The starting design is a nanobody of 121 residues, and modelling finds no settled way for it to sit on its target, a transposase IS111A/IS1328/IS1533 N-terminal domain-containing protein from Chryseobacterium.

Target: MSKLSKKVIGVDVGAKFLTVSFTDNVNQDQVFNIQNNQRSILSFLKKFPTEDYCLAIEATGNYSSRILHLSLDNGFESSLINCMSVNIFQG

Starting binder: QVQLVESGGGLVQAGGSLRLSCTASGYTFNLNIMAWYRQAPGKERELVAAIILPSLLVYADSVKGRFTISRDNTKNTVSLQMDSLKPEDTAVYYCNADMWDNGILILNEFWGQGTQVTVSS

Predicted structure:
Amino acid sequence: MSKLSKKVIGVDVGAKFLTVSFTDNVNQDQVFNIQNNQRSILSFLKKFPTEDYCLAIEATGNYSSRILHLSLDNGFESSLINCMSVNIFQG
Amino acid sequence: QVQLVESGGGLVQAGGSLRLSCTASGYTFNLNIMAWYRQAPGKERELVAAIILPSLLVYADSVKGRFTISRDNTKNTVSLQMDSLKPEDTAVYYCNADMWDNGILILNEFWGQGTQVTVSS
Repeated sequence: MSKLSKKVIGVDVGAKFLTVSFTDNVNQDQVFNIQNNQRSILSFLKKFPTEDYCLAIEATGNYSSRILHLSLDNGFESSLINCMSVNIFQG
Repeated sequence: QVQLVESGGGLVQAGGSLRLSCTASGYTFNLNIMAWYRQAPGKERELVAAIILPSLLVYADSVKGRFTISRDNTKNTVSLQMDSLKPEDTAVYYCNADMWDNGILILNEFWGQGTQVTVSS
């Protein structure tokens, strides 16, 4: 694990939707909703280099396993619940 | 349907430049994400650069400082200016777009046919 910090994609997990958030190049928070299915998750993740981004996933219950497994299988550092310090951007 | 047409590929010497262009045409005008990917022989397709509206630009580490993605919203065109080209940039480059519908990002992936970029040493 490099000491270089990665930018964080925050993920708030629902049964039908994921609310994804990130900070853009001008320090503004951006928020998107995507459907909680494999196609939508993979398409979204493919827009972010794993060298620069990690996922912080906040979820209750069982709905987080898909985003967690897909992100890990695609090379992202991804964490459940540890995102509390990183998910401050969720407003 | 949305159709994506790439242009600008070709053969160039190392250290040279190329500008790729991708024009979206057809049914929708709410393309919130446009991106370039590339695939070299025997390798998986990888992200090169993306524009995520309103203002997020994303670059792969291997192209930072050499490539510039830009978008002309009036023409629905995304461009990739590729400078200081290296032989390892040789690949088929694909344009990709996703659309926004009614407050939800619809990830109906639209892809161009690809354009070959070959960088000779």

Every structure and outcome here is computed, with no measured affinity behind it. Residues are numbered sequentially along each chain, without an antibody numbering scheme. Replacements are always in the binder, and each mutant is made from, and compared with, the best design so far.

The first mutant carries L57T in CDR2 and I104L in CDR3, which are predicted to strengthen binding. A defined pose appears, in which T57 hydrogen-bonds to target N25 and L104 rests against target F17, N33 and I34. Threonine supplies a hydroxyl that leucine lacks, though either replacement could be responsible. This becomes the best design so far.

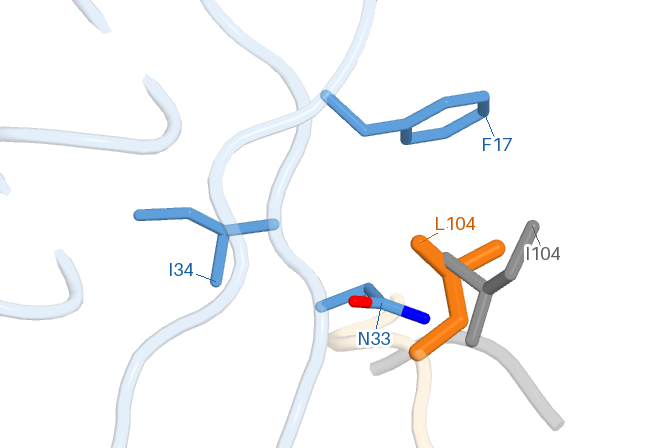
I104L beside target F17, N33 and I34, with the old side chain gray, the new one orange and target residues blue. Throughout, dashed lines are the polar contacts of just the one model drawn; a bond that most other predictions lack is treated as absent in the text.

With P54T in CDR2 and L105I in CDR3, predicted affinity sinks far below that of the best design so far. P54 lies against target Q30, while L105 touches target I34 and forms a backbone hydrogen bond with target N33. The mutant has no reliable pose. Branching next to the backbone may disturb that bond, but the two replacements cannot be separated.

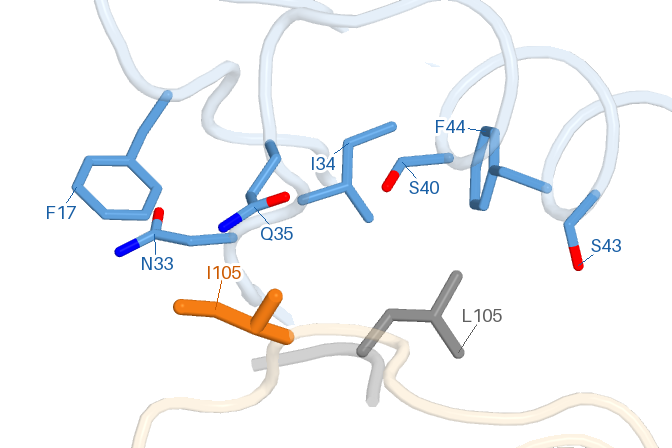
L105I near target F17, N33, I34 and F44.

The pairing of P54S with G103D in CDR3 is computed to be strongly affinity-reducing. G103 only grazes target N33, yet the pose dissolves. Glycine may permit a loop conformation that aspartate resists, or serine may be a poor substitute at 54.

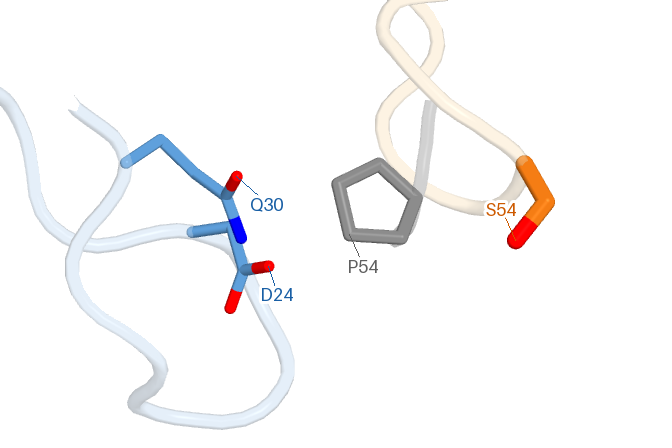
P54S beside target D24 and Q30.

For I33T in CDR1 and S55L in CDR2, the predicted outcome is a loss. Both positions keep their contacts, 33 with target K47 and 55 with the backbone of target N25. CDR3, however, rearranges: D98 reaches target S43 and W100 reaches target K47, while L104 and L105 let go of target N33. Losing that backbone hydrogen bond may outweigh the gains.

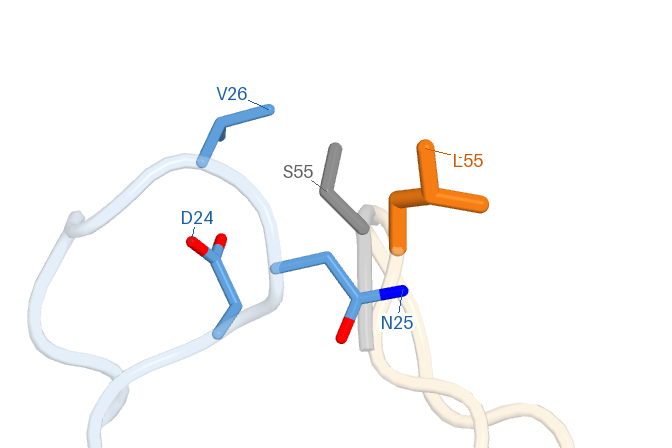
S55L beside target D24, N25 and V26.

D98G and L104V, both in CDR3, weaken predicted binding and leave the pose uncertain. Valine has less reach toward target F17, N33 and I34. The likelier cost is the salt bridge from D98 to target K47, which glycine cannot make.

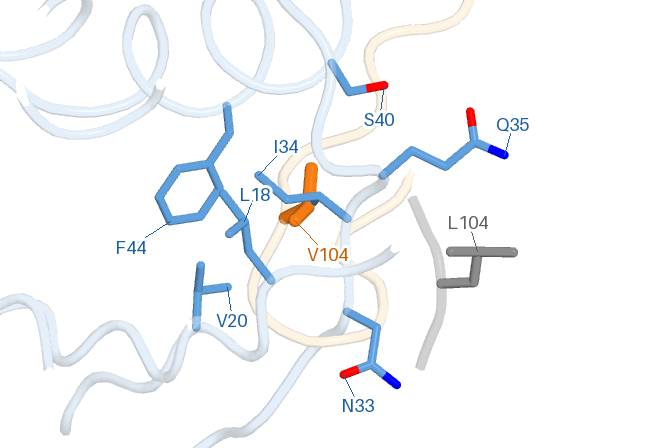
L104V near target N33, I34 and F44, with the mutant laid onto the earlier design's pose.

The mutant with L56I in CDR2 and E109K in CDR3 probably binds far more weakly. L56 nestles against target F22 and D24, and E109 hydrogen-bonds to target S43. No dependable pose survives, perhaps because isoleucine fits differently or because lysine brings positive charge to a helix already bearing target R39, K46 and K47.

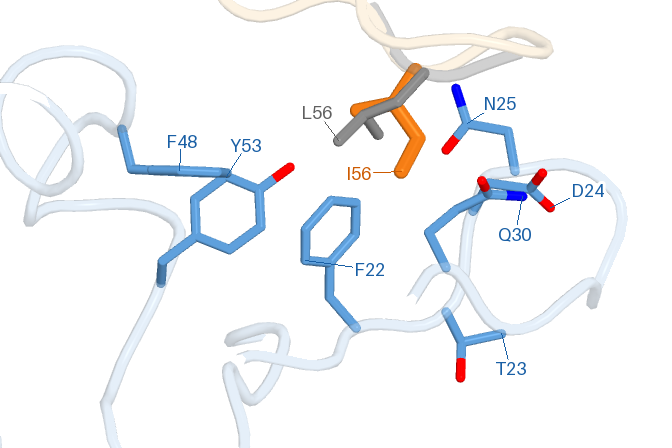
L56I near target F22, D24 and F48.

L56I combined with N96S and L107Q in CDR3 is predicted to reduce affinity sharply, again without a settled pose. Besides the fit at 56, this puts at risk the hydrogen bond from N96 to target K47 and the contact of L107 with target S40 and S43. The recurrence of L56I casts suspicion on it without isolating it.

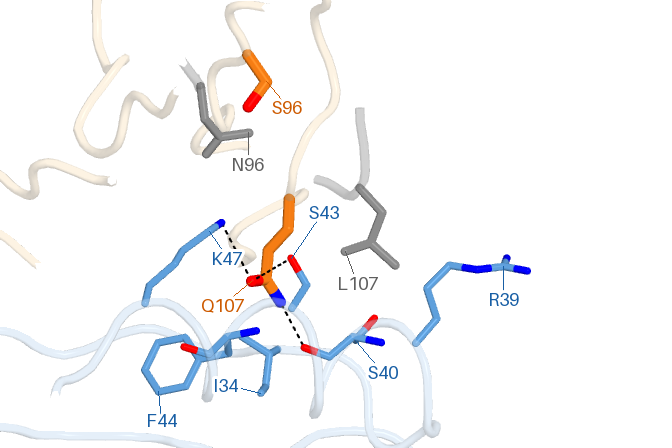
L107Q and N96S near target S40, S43 and K47.

V58N in CDR2, with W100L and L107E in CDR3, brings a loss in modelled binding. V58 touches target P49 and Y53, whereas N58 hydrogen-bonds to the backbone of target K46 and F48. L100 stays on target F32, and E107 only brushes target R39 and S40. Despite some added packing elsewhere, binder framework residue Y37 loses its hydrogen bonds to target K46 and K47, which may explain the decline.

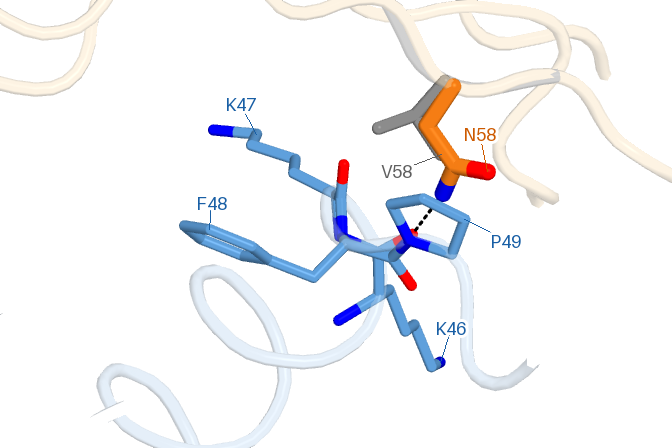
V58N near target K46, K47, F48 and P49, with the old binder laid onto the new pose.

P54R and W100I together strengthen predicted binding. R54 gives up proline's contact with target Q30 and finds no lasting partner, while I100 keeps the contact with target F32. Binder L53 now settles against target F22 and Q30, and binder L47 shifts from target K47 to F48. The benefit may therefore lie in better seating of neighboring hydrophobic side chains. Both replacements are carried forward.

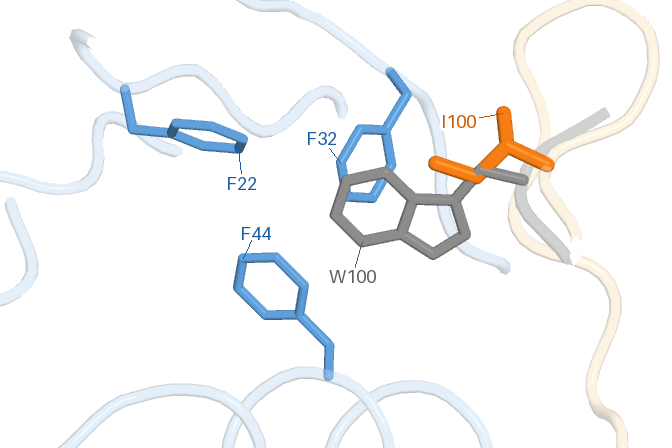
W100I near target F22, F32 and F44.

With S55F and L107F, expected affinity falls steeply and the pose is lost. S55 hydrogen-bonds to target D24 and, through its backbone, to target N25, while L107 lies along target R39. Rigid aromatic rings may be awkward at one or both of these polar sites.

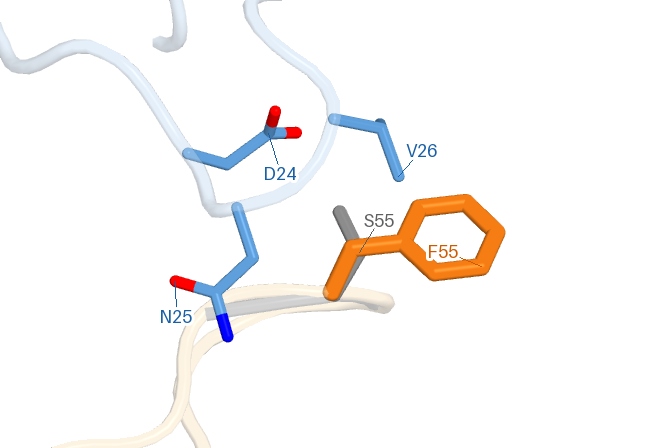
S55F beside target D24, N25 and V26.

I33V, together with L53R and Y59N in CDR2, is computed to be heavily affinity-reducing, and no clear pose emerges. Binder I33 touches target K47, and Y59 only skims target P49 and D52. Binder L53 lies among target F22, Q30 and F32, so a charge in that largely aromatic patch is a plausible culprit.

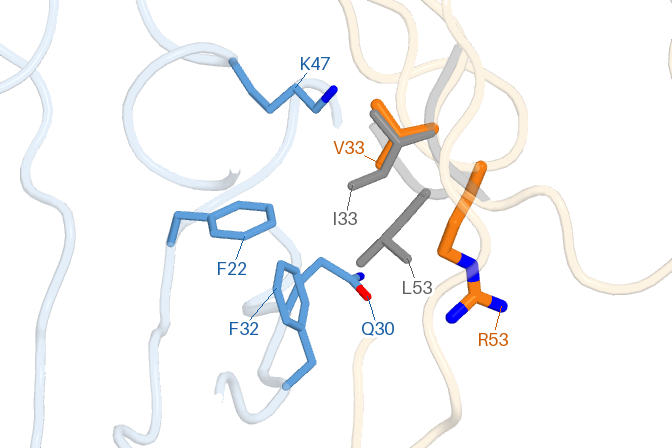
L53R and I33V near target F22, Q30, F32 and K47, with the mutant laid onto the earlier design's pose.

For S55K and L107E, the predicted outcome is an improvement. K55 trades serine's hydrogen bond to target D24 for packing against target D24 and Q30, keeping the backbone bonds to target N25, and T57 adds one of its own. E107 hydrogen-bonds to target N37 and S40, where leucine could only pack. Each new charge sits near an opposite one on the target, which may help. This is now the best design so far.

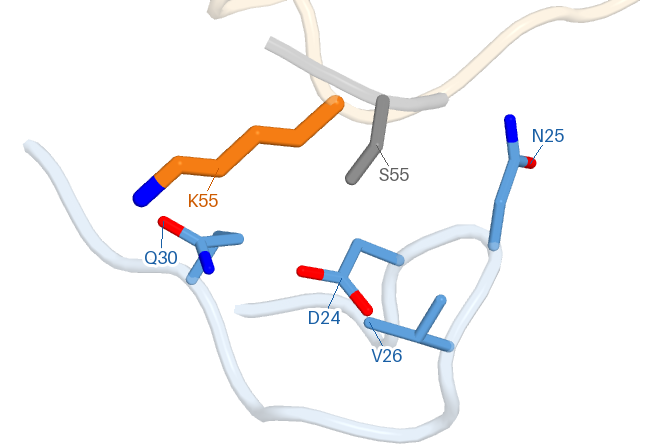
S55K near target D24, N25 and Q30.

L53D and L56W greatly weaken predicted binding. W56 spreads over target K7, F22, T23, D24 and Y53, but binder D53 retains only target Q30, abandoning F22 and F32. Binder Y37 also loses its hydrogen bond to the backbone of target K46. The broader reach of tryptophan apparently fails to offset the lost hydrophobic contact, and its bulk may itself displace neighbors.

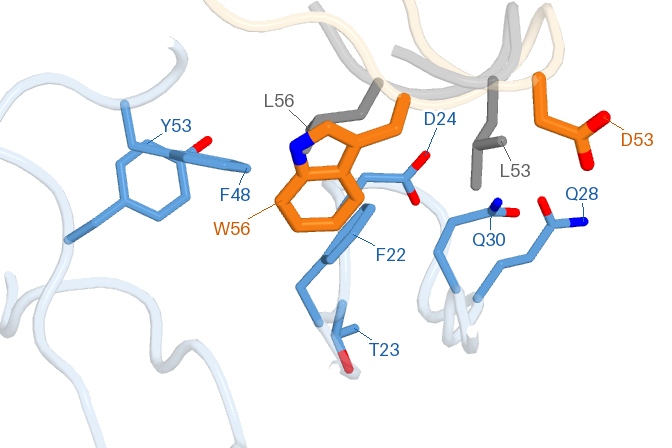
L56W and L53D near target F22, D24, Q30 and Y53.

The mutant with V58N, D98E and L104V probably rises in affinity above the best design so far. N58 preserves valine's packing with target P49 and Y53 and adds hydrogen bonds to target Y53 and the backbone of target K47. The longer E98 keeps the salt bridge to target K47 while reaching target S43, and binder Y37 gains a hydrogen bond to the same lysine. This polar network seems to outweigh the fading contacts of V104 and the parting of binder L53 from target F22. All three replacements are kept. V58N and L104V each appeared in a poorer mutant, so their company evidently matters.

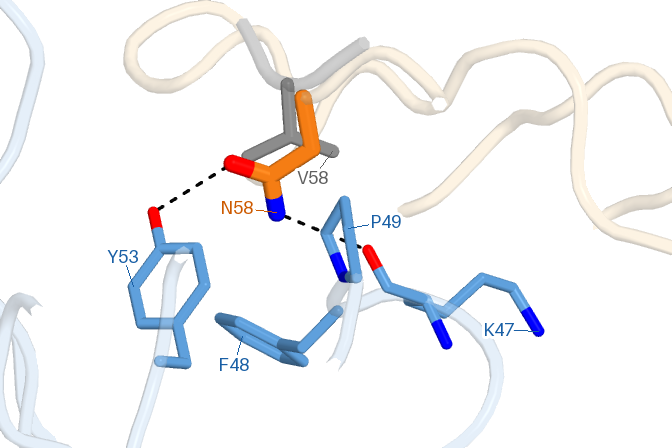
V58N near target K47, F48, P49 and Y53.

T57L and N58V, which restore the starting residues, are predicted to be strongly affinity-reducing. L57 scarcely meets target N25, to which threonine hydrogen-bonds, and V58 retains only its contact with target P49. The result suggests that this stretch of CDR2 depends on polar side chains.

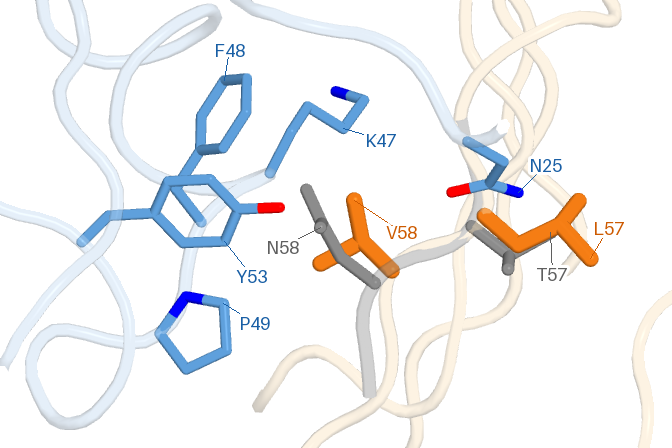
N58V and T57L near target N25, K47, P49 and Y53.

For I52V and T57G, both in CDR2, the computed outcome is a large loss, with no trustworthy pose. Valine shortens a side chain that lies against target F22 and F48, and glycine removes the hydroxyl facing target N25. Either could loosen the loop's hold.

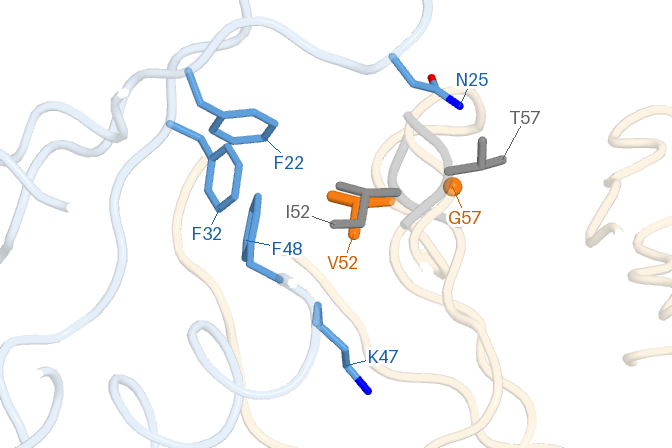
I52V and T57G near target F22, N25 and F48.

The best design overall is the mutant that introduces V58N, D98E and L104V, retaining P54R, S55K, L57T, W100I and L107E. Its modelled interface is well defined, and its predicted binding is far better than that of the starting design.

Final binder: QVQLVESGGGLVQAGGSLRLSCTASGYTFNLNIMAWYRQAPGKERELVAAIILRKLTNYADSVKGRFTISRDNTKNTVSLQMDSLKPEDTAVYYCNAEMIDNGVLIENEFWGQGTQVTVSS

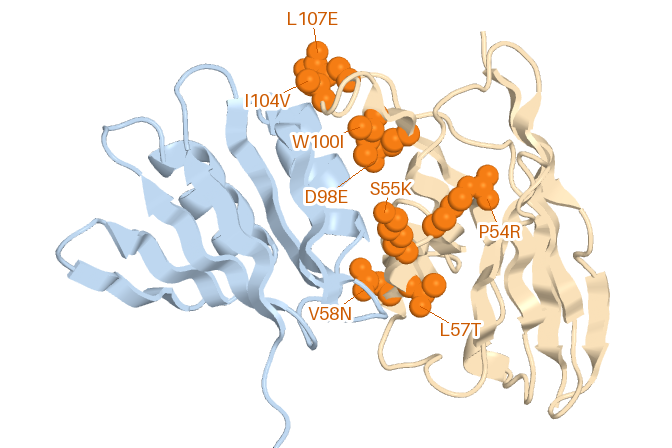
The final complex, with the target pale blue, the binder pale orange and side chains that differ from the start as orange spheres.

Against this target, the predictions favor aliphatic side chains over the aromatic patch of target F22, F32 and F48, supplied by binder I52, L53, L56 and I100. They also favor surrounding target K47 with polar partners: binder Y37, N58 and N96, and an acid at 98. Binder T57 suits target N25, and E107 suits the start of the helix around target N37 and R39. Backbone hydrogen bonds hold both loops, from binder K55 to target N25 and from binder G103 and L105 to target N33.

The predictions disfavor mutants that put a charge at binder position 53, change L56, remove the hydroxyl at 57 or the acid at 98, or place aromatic rings at 55 and 107. Since replacements are always tested in combination, these preferences are inferences about each position rather than isolated effects.